Scientist: The target is a rhodanese domain-containing protein from Obtectomera: MSILRTIIRKYSKMADPARVVKFYDMLKYIHEPTKVIIDVRNPDEFKEGNIPTSKNIPVGVIREALSMTEEVFKKTYLNEKPLESAEIIFYCKSGKRATVALEHALELGYSKSKVYIGSYDDWSTH

The starting nanobody, numbered sequentially, is: EVQLQASGGGLVQPGGSLRLSCAASGIIFSKFLNSWYRQAPGKQREVVATISRKGTIYYQDSVEGRFTISRDMAKNTVYLQMNSLKPEDTAVYFCNAIPVGGRGGDYWGQGTQVTVSS

Colleague: All the structures and binding effects here are computed predictions, not laboratory measurements.

Scientist: What does Arg103Ala do in the binder's CDR3, where arginine lies against the target's Lys47 and Glu48?

Colleague: It gives a predicted gain and becomes the template, the best design so far, on which we build. Ala103 forms a backbone-to-backbone hydrogen bond with Glu48. Removing a positive charge beside Lys47 may also help.

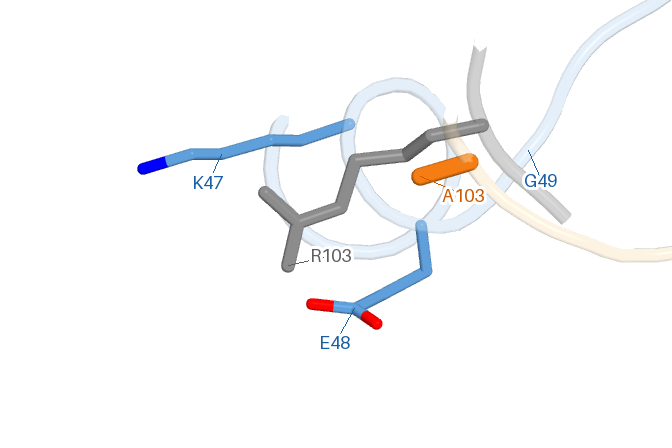
Arg103Ala beside target Lys47 and Glu48, with the old side chain gray, the new one orange and target residues blue. Throughout, dashed lines are the polar contacts of just the one model drawn; a bond that most other predictions lack is treated as absent in the text.

Scientist: In CDR2, Ser52 touches the target's Phe23. How does Ser52Ile fare?

Colleague: Predicted affinity is far lower, so serine stays. No reliable pose emerges; perhaps the branched side chain needs too much room.

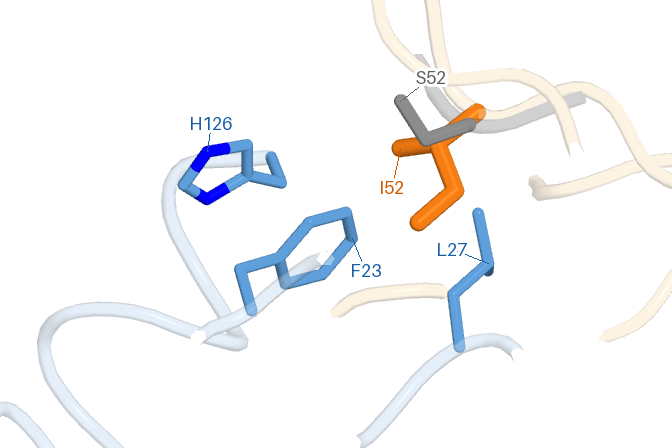
Ser52Ile laid onto the earlier pose, near target Phe23, Leu27 and His126.

Scientist: And Leu33Lys, in CDR1? The leucine rests against the target's Leu27 and Trp123.

Colleague: That is a large predicted loss, and we keep leucine. The binder's placement becomes uncertain, plausibly because burying a charge among hydrophobic residues is costly.

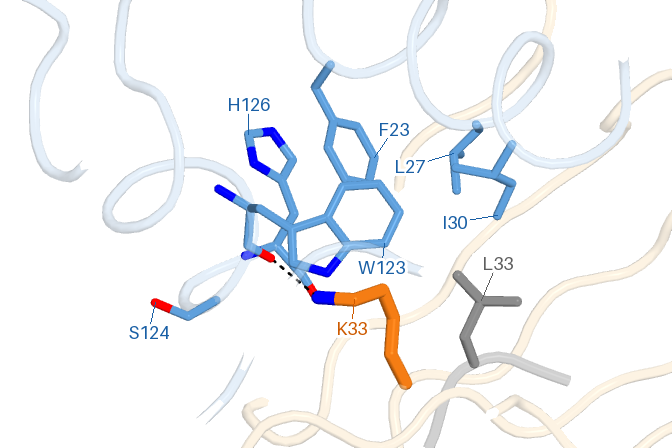
Leu33Lys with target Phe23, Leu27 and Trp123.

Scientist: What about Ser52Arg/Val100Ile? Serine meets the target's Phe23, and the CDR3 valine its Trp123 and Ser124.

Colleague: The pair is predicted to be very damaging and is dropped. There is no dependable pose to inspect. Crowding at position 52 is possible, but either mutation could be responsible.

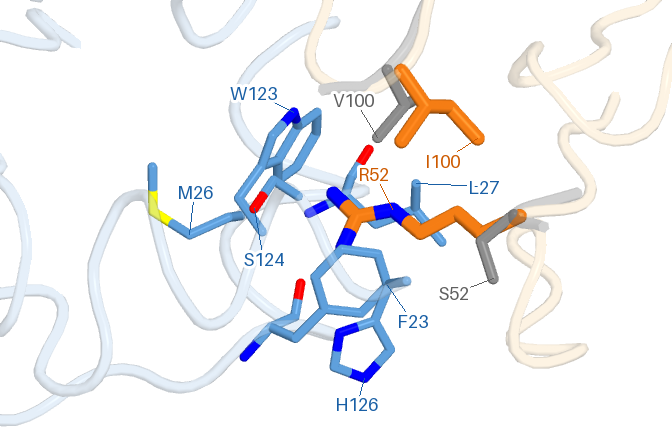
Ser52Arg/Val100Ile laid onto the earlier pose, near target Phe23, Trp123 and Ser124.

Scientist: Thr56 in CDR2 contacts the target's Phe23 and Leu27. What happens with Thr56Pro?

Colleague: It is expected to be a weaker binder, so threonine remains. Proline touches Phe23 and the target's His126 instead of Leu27, while binder Val100 leaves target Trp123. The rigid ring may distort the loop.

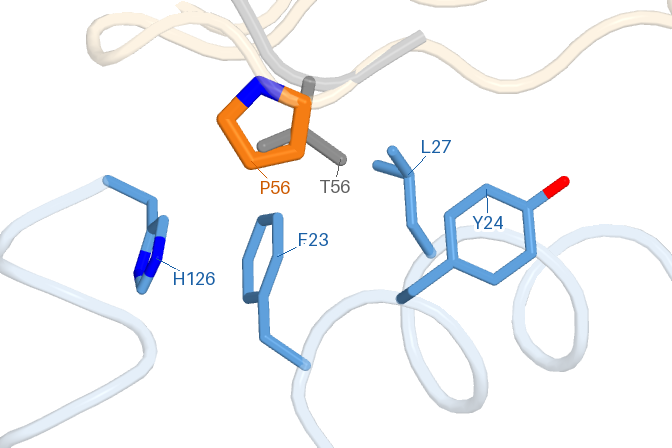
Thr56Pro with target Phe23, Leu27 and His126.

Scientist: Next is Tyr59Trp/Ala103Pro. The CDR2 tyrosine has no consistent contact, and alanine has its backbone bond to target Glu48.

Colleague: Together they are predicted to be helpful, and both enter the template. Trp59 makes a backbone hydrogen bond to target Tyr24, and Pro103 leans on Glu48. The pose shifts, moving binder Leu33 from target Leu27 to Phe23. Proline may stiffen CDR3 usefully, but this trial cannot apportion the credit.

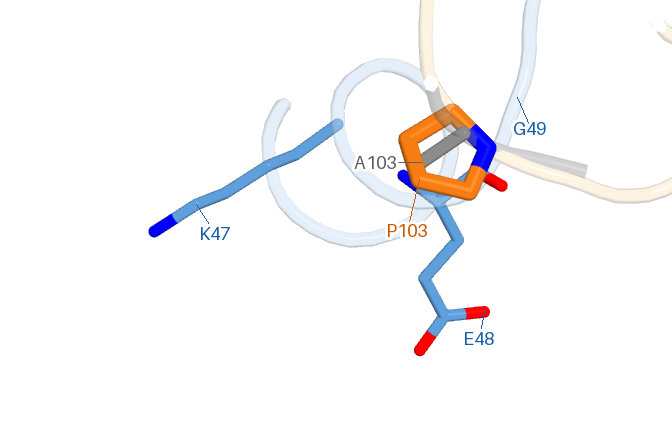
Ala103Pro with target Lys47, Glu48 and Gly49.

Scientist: Tyr58 in CDR2 now touches the target's Phe23, Tyr24 and Leu27, and hydrogen-bonds to its His126. What of Tyr58Asp?

Colleague: Predicted affinity is lower, and the template stands. Aspartate retains only Tyr24, and the binder's Trp59 loses its hydrogen bond. A short, charged side chain probably covers this largely nonpolar patch poorly.

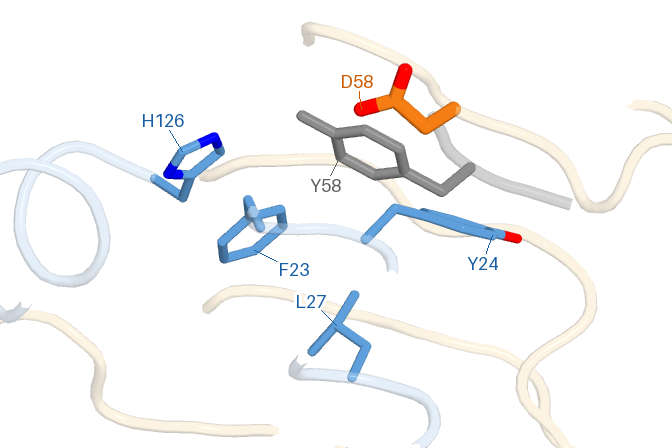
Tyr58Asp with target Phe23, Tyr24, Leu27 and His126.

Scientist: How about Leu33Phe, with leucine now against the target's Phe23, Trp123 and His126?

Colleague: It is predicted to be harmful, so leucine stays. Phenylalanine has the same partners, which leaves the cause unclear. The binder's Ile98 does lose Trp123, so the ring may displace its neighbors.

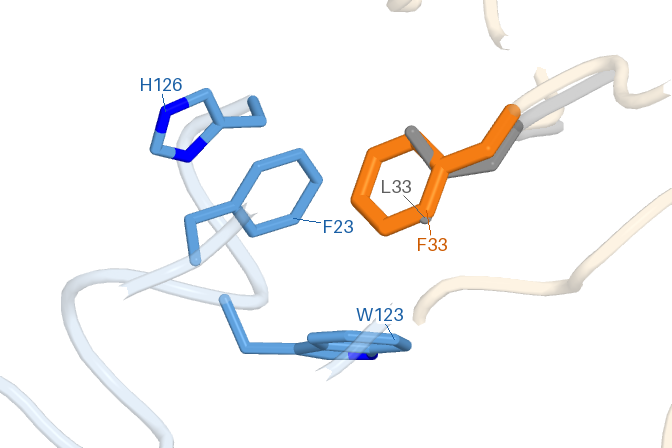
Leu33Phe with target Phe23, Trp123 and His126.

Scientist: In CDR3, Ile98 sits against the target's Pro52 and Trp123. What does Ile98Lys bring?

Colleague: A predicted gain, making it the template. Lysine keeps only Pro52, and the pose shifts again: binder Leu33 returns to target Leu27, and binder Val47 and Thr50 regain target His31. The benefit may come from that repositioning more than from lysine's own contact.

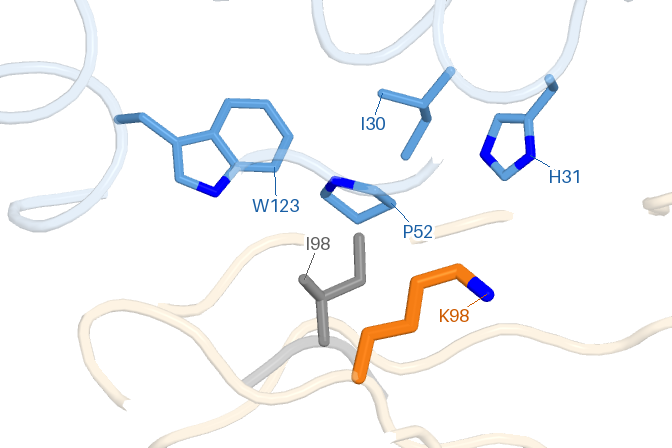
Ile98Lys with target His31, Pro52 and Trp123.

Scientist: Then Ser52Ile/Pro103Ser, replacing residues that touch the target's Phe23 and Glu48, respectively?

Colleague: This is expected to be a much weaker binder and is set aside. In a shifted pose, Ile52 meets target His126, binder Arg53 loses its hold on that residue, and Ser103 has no lasting partner. Bulk at position 52 is again suspect, though losing proline may contribute.

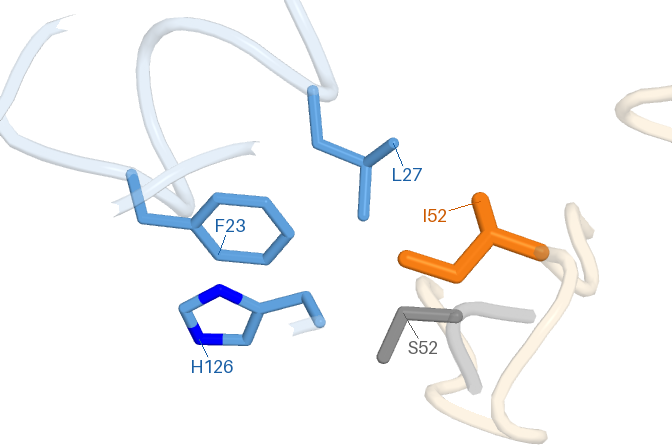
Ser52Ile with target Phe23, Leu27 and His126.

Scientist: What about Lys98Pro/Val100Leu? Lysine contacts the target's Pro52, and valine its Ser124.

Colleague: The predicted loss is large, and neither is kept. Proline still meets Pro52, but leucine only grazes target Asn50. The binder's Gly101 and Pro103 lose target Tyr120 and Glu48, suggesting that CDR3 is unseated.

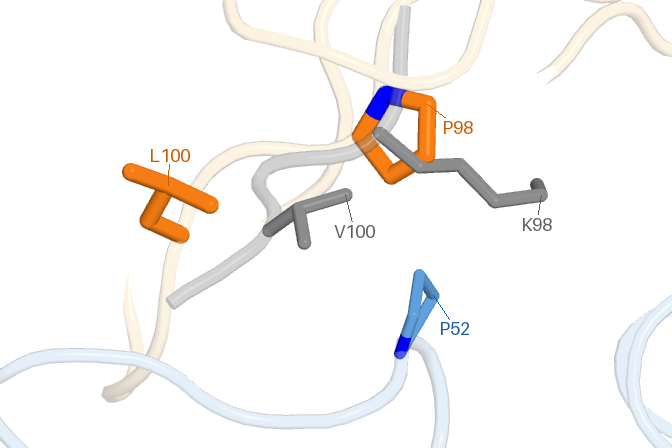
Lys98Pro/Val100Leu near target Pro52, with the old binder laid onto the new pose.

Scientist: And Ser35Asn/Val100Leu? The CDR1 serine just brushes target His31, while valine rests on target Ser124.

Colleague: Predicted affinity is far lower, leaving the template unchanged. Asn35 hydrogen-bonds to His31, and Leu100 gains target Trp123 and a backbone bond with target Asn50. Yet the Tyr120 and Glu48 contacts vanish again. Leu100 is the shared suspect, although neither trial isolates it.

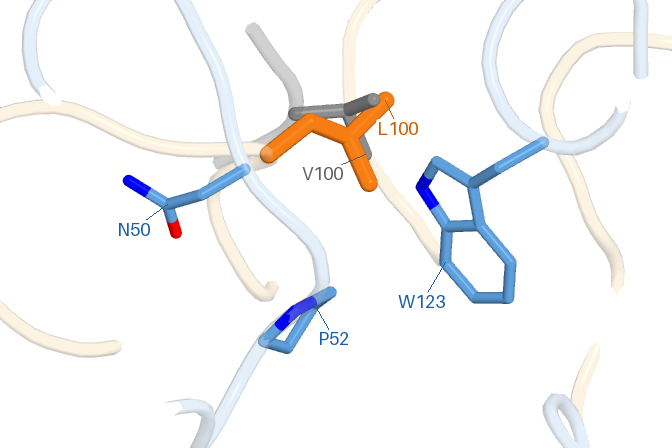
Val100Leu near target Asn50, Pro52 and Trp123, with the old binder laid onto the new pose.

Scientist: Lys54 in CDR2 touches the target's Thr125 and His126, with a backbone bond to the latter. How does Lys54Arg compare?

Colleague: It is predicted to be tolerated, with essentially no change, so lysine stays. Arginine keeps the His126 contacts, probably because a backbone bond works with either long, positive side chain.

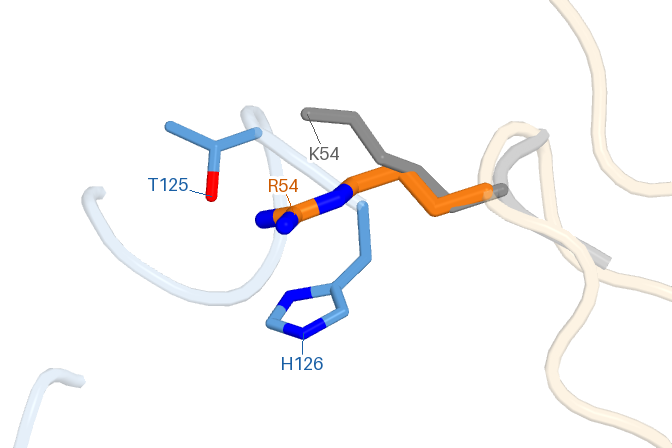
Lys54Arg with target Thr125 and His126.

Scientist: What follows from Tyr58Asn/Lys98Asn? Tyrosine now lies along the target's Leu27, Lys28 and His31, and lysine against its Pro52.

Colleague: The pair is predicted to be advantageous and joins the template. Asn58 keeps Leu27 and Lys28 and adds a backbone hydrogen bond to His31, while Asn98 bonds to the backbone of target Asn50. Binder Val47 and Thr50 reach target Ile30. Smaller polar side chains may allow a closer fit, though their separate effects are unknown.

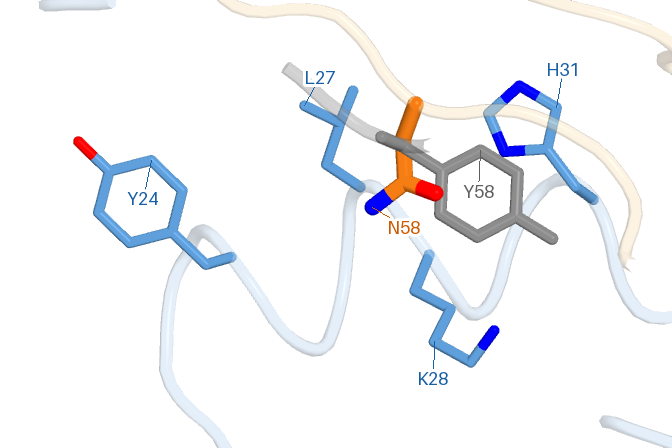
Tyr58Asn with target Leu27, Lys28 and His31.

Scientist: Gly101 in CDR3 makes a backbone hydrogen bond to target Tyr120. What does Gly101Thr do?

Colleague: Predicted affinity is higher, and threonine is carried forward. It only skims target Ser124, while binder Val100 takes over the Tyr120 bond and loses target Trp123. Replacing flexible glycine may steady the loop.

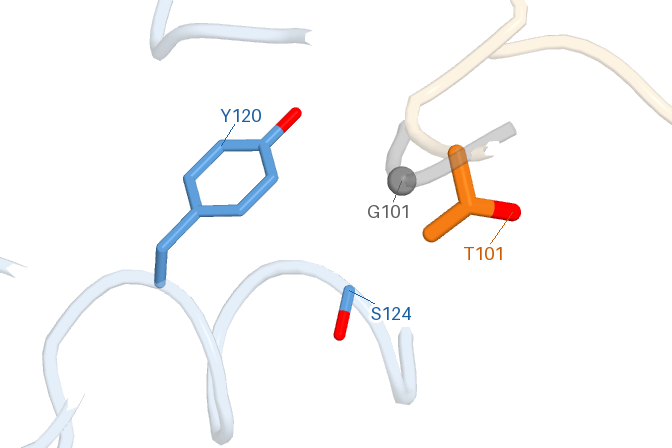
Gly101Thr with target Tyr120 and Ser124.

Scientist: How about Asn58Asp, where asparagine touches the target's Leu27 and Lys28 and has that backbone bond to His31?

Colleague: It is predicted to be very harmful, so asparagine remains. The contacts are unchanged and do not explain it. Perhaps shielding a charge from water beside Leu27 costs more than Lys28 repays.

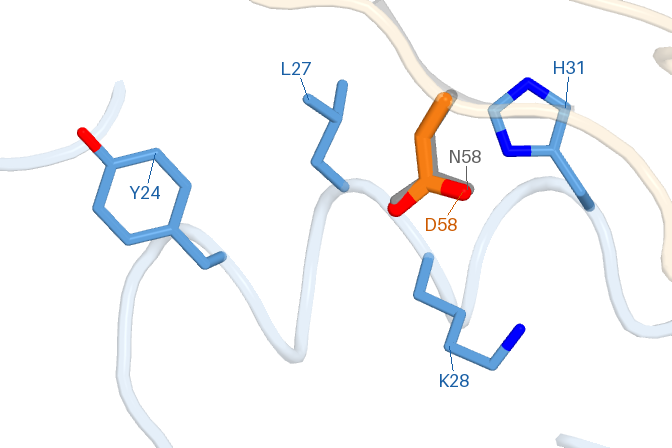
Asn58Asp with target Leu27, Lys28 and His31.

Scientist: And Asn58Asp/Asn98Lys? Asn58 has those same partners, and Asn98 lightly touches the target's Asn50 and Pro52.

Colleague: That gives a large predicted loss and is discarded. The pose shifts, with Asp58 forming a salt bridge to Lys28 and a hydrogen bond to target Tyr24, and Lys98 meeting target Ile30 and Pro52. Binder Thr50 loses Ile30 and its backbone bond to His31. The new bonds apparently cannot offset the costs.

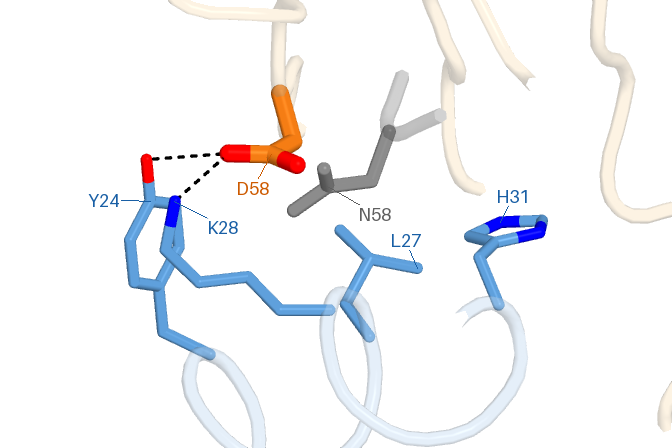
Asn58Asp with target Tyr24, Leu27, Lys28 and His31.

Scientist: Which design is best overall?

Colleague: The one carrying Tyr58Asn/Tyr59Trp/Ile98Asn/Gly101Thr/Arg103Pro, expected to be a much stronger binder than the start: EVQLQASGGGLVQPGGSLRLSCAASGIIFSKFLNSWYRQAPGKQREVVATISRKGTINWQDSVEGRFTISRDMAKNTVYLQMNSLKPEDTAVYFCNANPVTGPGGDYWGQGTQVTVSS

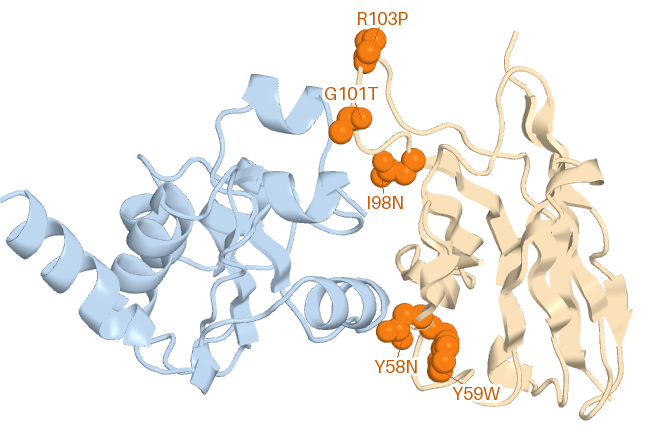
The final complex, with the target pale blue, the binder pale orange and side chains that differ from the start as orange spheres.

Scientist: What does this target want from a binder?

Colleague: The predictions favor compact, uncharged side chains along the target helix from Tyr24 to His31, supplied by binder Val47, Thr50, Thr56 and Asn58. The target's Lys28 takes a backbone hydrogen bond from binder Trp59 and a salt bridge from framework Asp61. Near the target's end, Trp123 suits a medium-sized hydrophobic partner, Leu33, while binder Arg53 and Lys54 hydrogen-bond to the backbone from Ser124 to His126.

In CDR3, they favor Val100 against target Tyr120 and Ser124, accompanied by small, polar Asn98 and by Thr101 and Pro103, which may restrain the loop. They disfavor bulk at binder position 52, lysine or phenylalanine at 33, proline at 56, aspartate at 58 and, less certainly, larger side chains at 100.